Tuning a nanobody against KdpE

A tyrosine on one of the target's helices faces the nanobody's CDR2 region, at a site that mixes aromatic, small polar and charged side chains. The target is the OmpR-family response regulator KdpE from Actinomycetes, and the sequence here may cover just one domain. All structures and effects on binding described below come from computer prediction, and none is measured in a laboratory.

Target sequence: MGDLVIDLARKRVAREGTDVRLTPTEWAFLELLARNAGRLVTREQVLREVWGPGYEHESHYLRVYAAQLRRKLEADPARPRHLLTTSGLGYTLEP

Starting nanobody: DVQLQASGGGSVQAGGSLRLSCVASQNITDENLMGWYRQVPGSQRERVALILAGYSSYAGSVEGRFTISRDNAKNSIYLQMNNLKPEDSAVYYCRAEYYEDYWGQGTQVTVSS

Residues are numbered sequentially along each chain, without an antibody numbering scheme. Each trial is compared with the working design, the best so far, which at first is the starting nanobody.

1. Problem: The binder's Glu97, in CDR3, lies against the target's Thr23, Pro24 and Thr25 and hydrogen bonds to both the side chain and backbone of Thr25. What comes of changing glutamate 97 to aspartate? Solution: The variant ranks worse and is dropped. It cannot be placed reliably on the target. Aspartate keeps the charge but is one carbon shorter, so it probably struggles to reach Thr25.

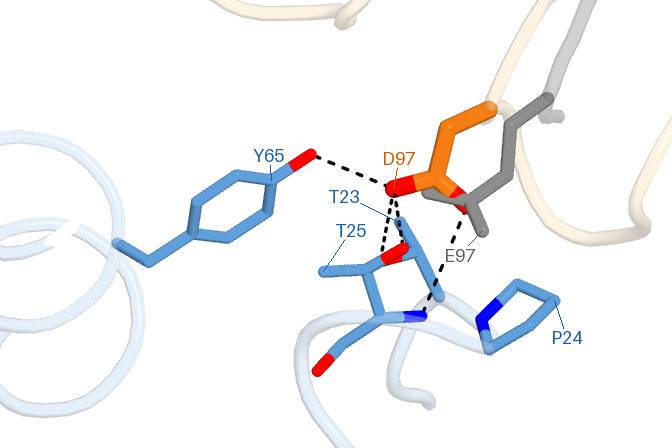
Glutamate 97 to aspartate, with the old side chain in gray, the new one in orange, and target Thr23, Pro24, Thr25 and Tyr65 in blue. Here and below, any dashes link polar atoms that lie close in one sampled model; some don't hold up in repeat predictions, and the text doesn't count them.

2. Problem: Next along CDR3, Tyr98 only grazes the target's Thr23 and Pro24. Does changing tyrosine 98 to phenylalanine matter? Solution: The ranking is about the same, and tyrosine stays. Phenylalanine makes the same faint contact, which suggests that the hydroxyl adds little to the interface.

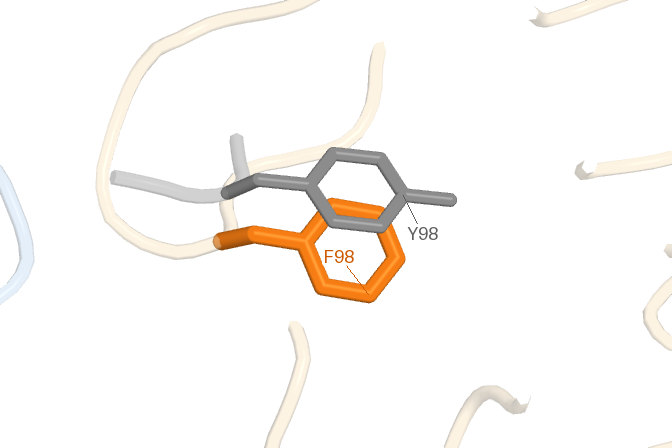
Tyrosine 98 to phenylalanine, with no target residue close enough to draw.

3. Problem: The binder's Glu97 meets the target from Thr23 to Thr25, with hydrogen bonds to Thr25. How does glutamate 97 to asparagine fare? Solution: It ranks worse, so glutamate remains. No dependable bound arrangement emerges. Asparagine can form hydrogen bonds, but it is shorter and neutral, and so is probably a poor partner for Thr25 from this distance.

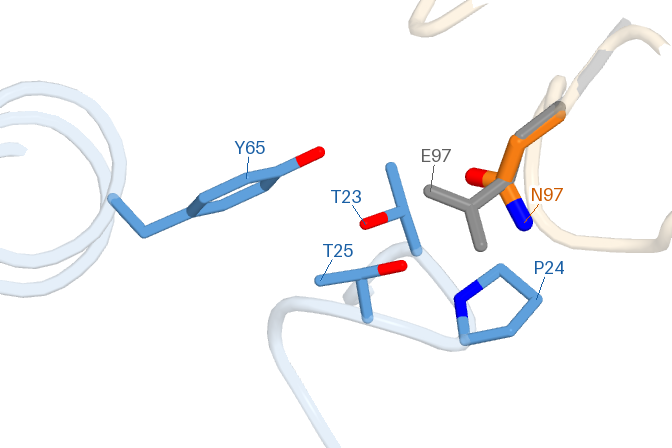
Glutamate 97 to asparagine, laid onto the earlier design's pose, with target Thr23, Pro24, Thr25 and Tyr65.

4. Problem: In the binder's CDR2, Leu50 hydrogen bonds through its backbone to the target's Tyr61. What follows from changing leucine 50 to alanine? Solution: The two designs rank about level, and the change is not kept. Alanine retains the bond, as expected for a contact that uses the main chain.

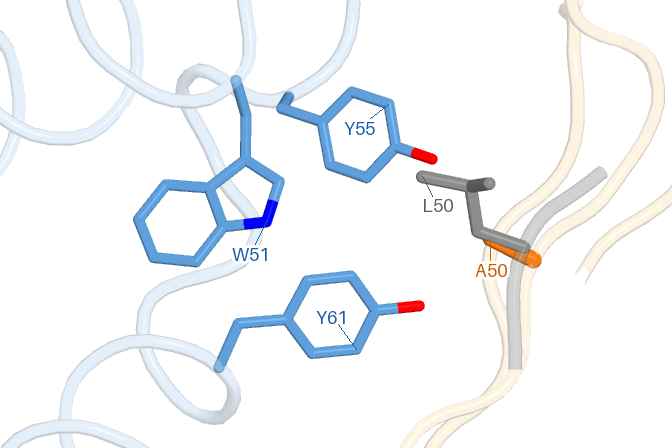
Leucine 50 to alanine, beside target Trp51, Tyr55 and Tyr61.

5. Problem: The binder's Tyr99, in CDR3, rests on the target loop formed by Arg21, Leu22 and Thr23. What does tyrosine 99 to lysine do? Solution: This design ranks worse and is set aside. Its placement is too uncertain to give contacts. A likely reason is that a flat ring gives way to a flexible, positive side chain beside the positive Arg21.

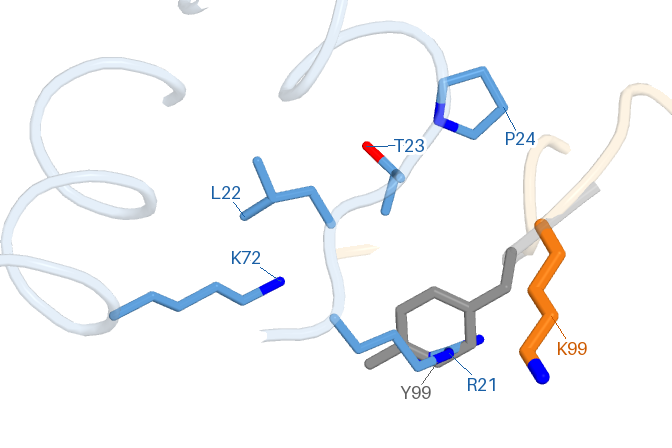
Tyrosine 99 to lysine, with target Arg21, Leu22, Thr23, Pro24 and Lys72.

6. Problem: Ser56 in the binder's CDR2 just brushes the target's Tyr61. What is the effect of serine 56 to valine? Solution: The ranking hardly moves, and serine stays. Valine skims the target's Glu58 and Tyr61, apparently too lightly for its extra hydrophobic surface to count.

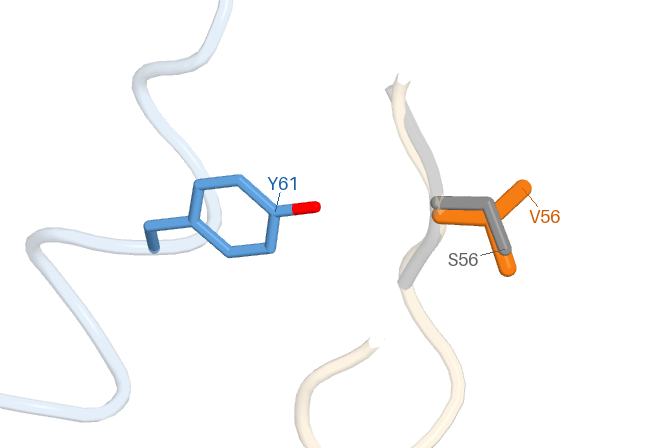
Serine 56 to valine, near target Tyr61.

7. Problem: The binder's Leu50 has its backbone hydrogen bond to the target's Tyr61. How does the design respond to leucine 50 to proline? Solution: It ranks about the same, so leucine is retained. Proline keeps the bond and also leans on the target's Tyr55 and Tyr61. The contacts do not explain why this added packing brings no gain.

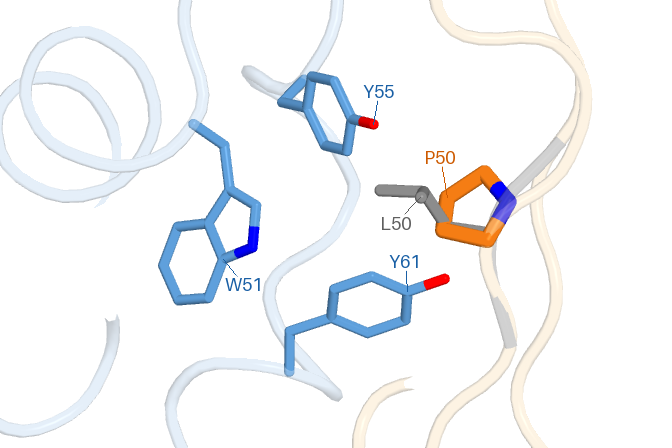
Leucine 50 to proline, with target Trp51, Tyr55 and Tyr61.

8. Problem: The binder's Glu31, in CDR1, touches the target's Gln68 and forms a salt bridge with its Arg71, while binder Leu50 bonds through its backbone to target Tyr61. What happens with glutamate 31 to tyrosine and leucine 50 to glutamate together? Solution: The pair ranks better, and both changes enter the working design. Tyr31 lies against Gln68 without the salt bridge. Glu50 hydrogen bonds to the target's Tyr55 and Tyr61 and presses on the former, and the binder's framework Arg47 gains a hydrogen bond to the backbone of target Gly54. A carboxylate suits tyrosine hydroxyls, which may explain the gain, but neither change can be credited alone.

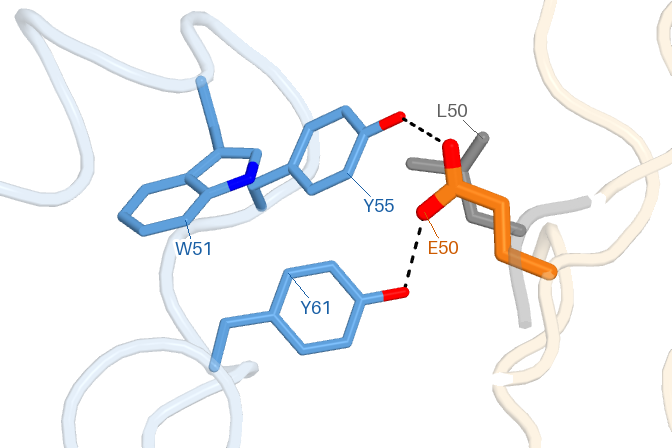
Leucine 50 to glutamate, with target Trp51, Tyr55 and Tyr61.

9. Problem: The binder's Glu97 now sits against the target's Thr23 and Pro24 and hydrogen bonds to Tyr65 as well as to the side chain and backbone of Thr25. Where does glutamate 97 to serine rank? Solution: It ranks far worse, and glutamate is kept. The prediction settles on no trustworthy complex. Serine is presumably much too short to span this polar network, and it also lacks the charge.

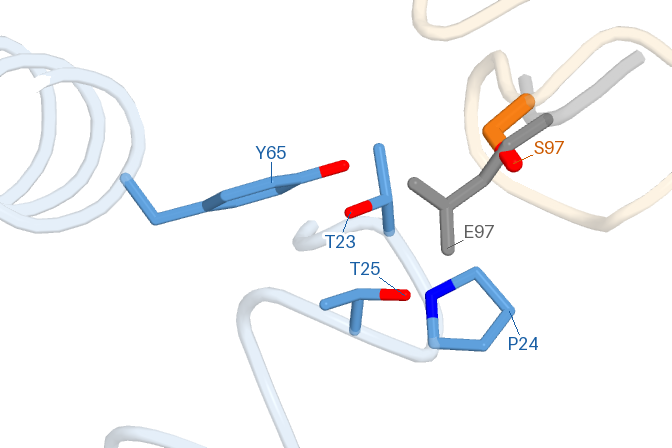
Glutamate 97 to serine, with target Thr23, Pro24, Thr25 and Tyr65.

10. Problem: The binder's Tyr31 rests against the target's Gln68. What results from tyrosine 31 to glutamine? Solution: There is no real difference in rank, and tyrosine stays. Glutamine trades the Gln68 contact for a hydrogen bond to the target's Arg71, so the position seems to accept either packing or a polar link.

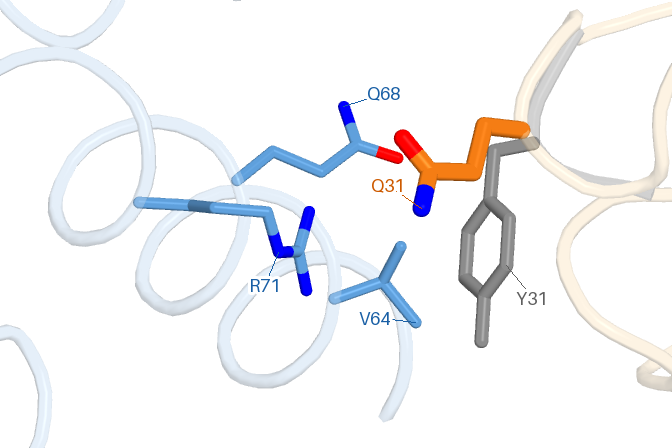
Tyrosine 31 to glutamine, with target Val64, Gln68 and Arg71.

11. Problem: The binder's Ser57, in CDR2, hydrogen bonds to target Tyr61, and binder Tyr99 lies on target Arg21 and Leu22. How do serine 57 to aspartate and tyrosine 99 to lysine perform in combination? Solution: Together they rank far worse, and neither is kept. The binder has no reliable position on the target. Lysine already did harm alone in trial 5 and probably contributes here, while the share due to aspartate is unknown.

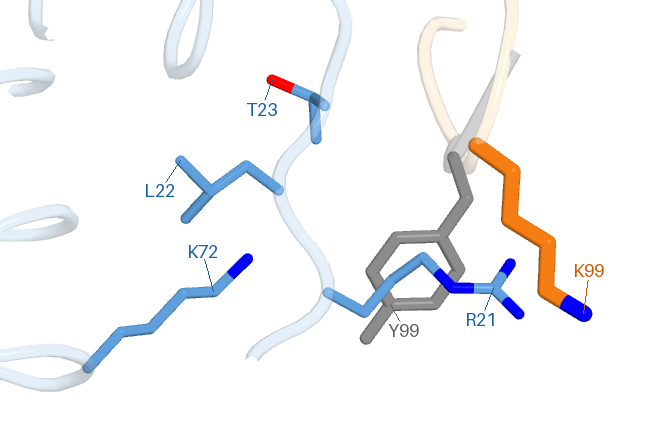
Tyrosine 99 to lysine, with target Arg21, Leu22, Thr23 and Lys72.

12. Problem: With the binder's Tyr99 still against the target's Arg21 and Leu22, what does tyrosine 99 to histidine bring? Solution: The variant ranks about even with the working design, which keeps tyrosine. Histidine holds on to the Arg21 contact but not the one with Leu22. Set beside the lysine result, this suggests that a flat, largely uncharged ring against the arginine is the useful feature.

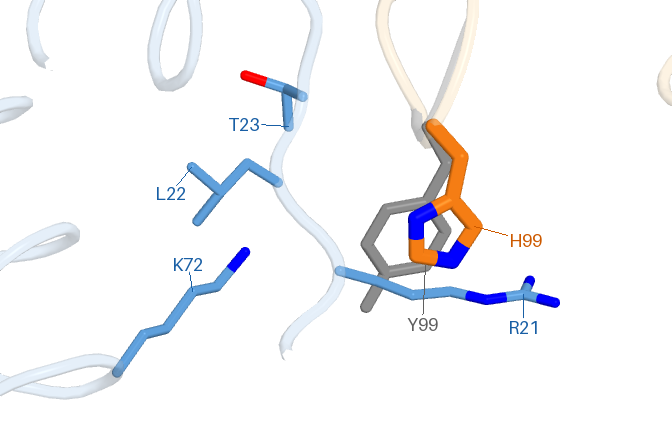
Tyrosine 99 to histidine, with target Arg21, Leu22, Thr23 and Lys72.

13. Problem: The binder's Glu50 hydrogen bonds to the target's Tyr55 and Tyr61 and leans on the former, while Glu100 in CDR3 scarcely reaches target Pro24. What about glutamate 50 to leucine along with glutamate 100 to tyrosine? Solution: The result ranks far worse and is discarded. No convincing bound structure is predicted. Losing the Glu50 hydrogen bonds is a plausible cause, but the starting design docks with leucine there, and the tyrosine at 100 may also be responsible.

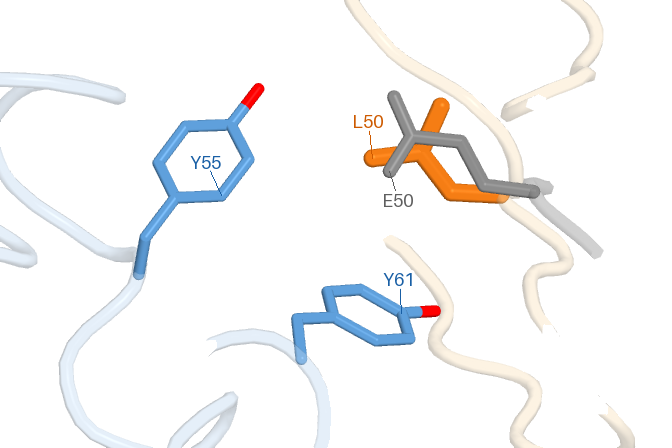
Glutamate 50 to leucine, with target Tyr55 and Tyr61.

14. Problem: Asp101 in the binder's CDR3 makes only glancing contact with the target's Pro24. How does aspartate 101 to leucine compare? Solution: It ranks better, and Leu101 joins the working design. Leucine touches Pro24 just as lightly, so the contacts do not account for the gain. An effect on the shape or charge of CDR3 is possible.

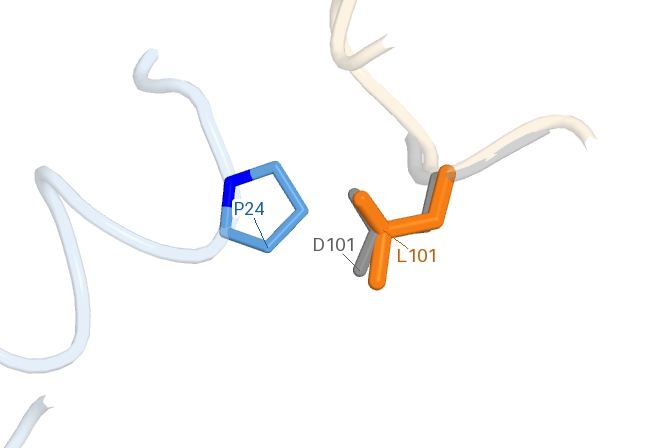
Aspartate 101 to leucine, near target Pro24.

15. Problem: The binder's Tyr98 still only skims the target's Thr23 and Pro24. With Leu101 in place, what does tyrosine 98 to phenylalanine do? Solution: Once more the rank is essentially unchanged, and tyrosine remains. Phenylalanine keeps the same marginal contacts, so the hydroxyl appears dispensable in both settings.

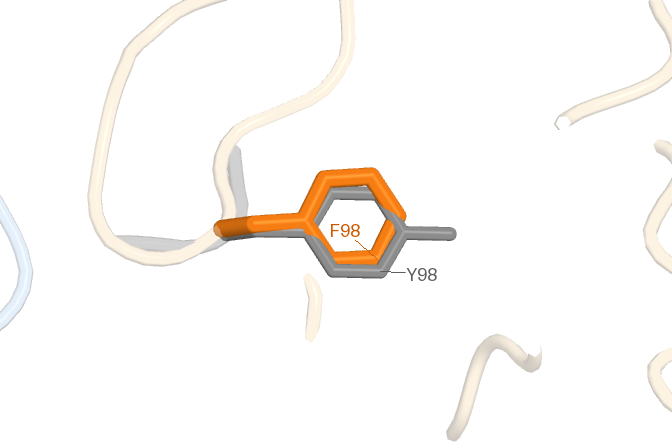
Tyrosine 98 to phenylalanine, with no target residue near enough to be shown.

16. Problem: Leu52 in the binder's CDR2 nestles among Tyr61, Val64 and Tyr65 on a target helix. What is the result of leucine 52 to glutamate? Solution: The design ranks far worse, so leucine stays. The variant cannot be docked with any certainty. This patch is largely hydrophobic, and burying a carboxylate there would probably strip away its water with little in return.

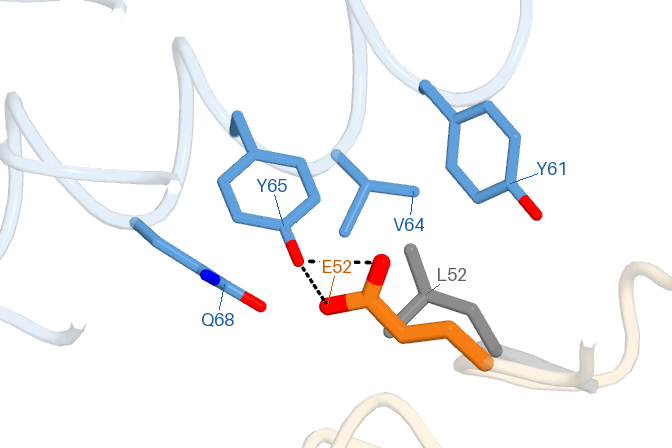
Leucine 52 to glutamate, with target Tyr61, Val64, Tyr65 and Gln68.

17. Problem: Leu33 in the binder's CDR1 lies against the target's Tyr61. How does leucine 33 to tryptophan turn out? Solution: This variant ranks better and becomes the working design. Tryptophan keeps the Tyr61 contact and also reaches the target's Trp51 and Tyr55, while binder Tyr99 regains contact with target Thr23. The broad indole ring probably fills this aromatic cluster more fully than leucine can.

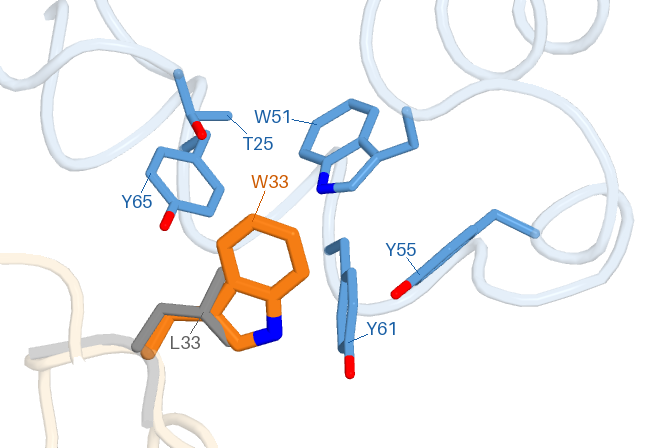
Leucine 33 to tryptophan, with target Thr25, Trp51, Tyr55, Tyr61 and Tyr65.

The design from trial 17 is the best overall. It ranks far better than the start, and its interface is predicted with confidence. It carries glutamate 31 to tyrosine, leucine 33 to tryptophan, leucine 50 to glutamate and aspartate 101 to leucine.

Final nanobody: DVQLQASGGGSVQAGGSLRLSCVASQNITDYNWMGWYRQVPGSQRERVAEILAGYSSYAGSVEGRFTISRDNAKNSIYLQMNNLKPEDSAVYYCRAEYYELYWGQGTQVTVSS

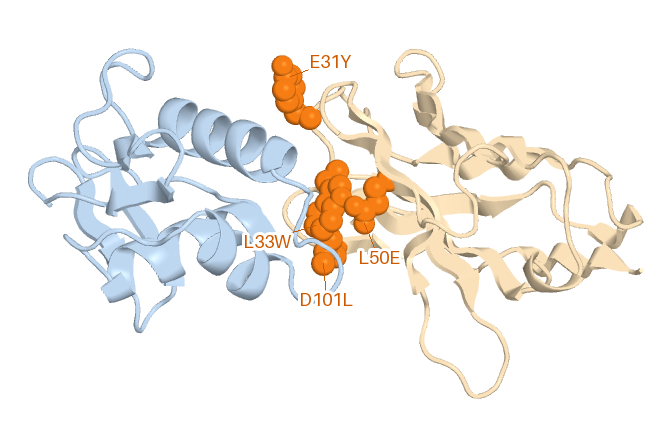
The whole final complex, with the target in pale blue, the binder in pale orange and the side chains that differ from the start as orange spheres.

What does this target want from a binder? Around the target's Tyr61, the predictions favor hydrophobic packing combined with well-placed hydrogen bonds. A large aromatic at binder position 33 meets target Trp51, Tyr55 and Tyr61, and a nonpolar leucine at 52 covers target Tyr61, Val64 and Tyr65. Binder Glu50 bonds to target Tyr55 and Tyr61, and binder Ser57 to Tyr61, although neither residue's contribution is isolated. The binder's framework Arg47 adds a hydrogen bond to the backbone of target Gly54 and a salt bridge with target Glu58.

Along the target stretch from Arg21 to Thr25, the predictions favor the full reach of a glutamate at binder position 97 and a ring, tyrosine or histidine, at 99. They also prefer leucine to aspartate at 101, for reasons the contacts leave open. Binder positions 31, 56 and 98 tolerate the alternatives tried. The changes to avoid, all expected to weaken binding, are a shorter side chain at 97, a lysine at 99 and a carboxylate at 52.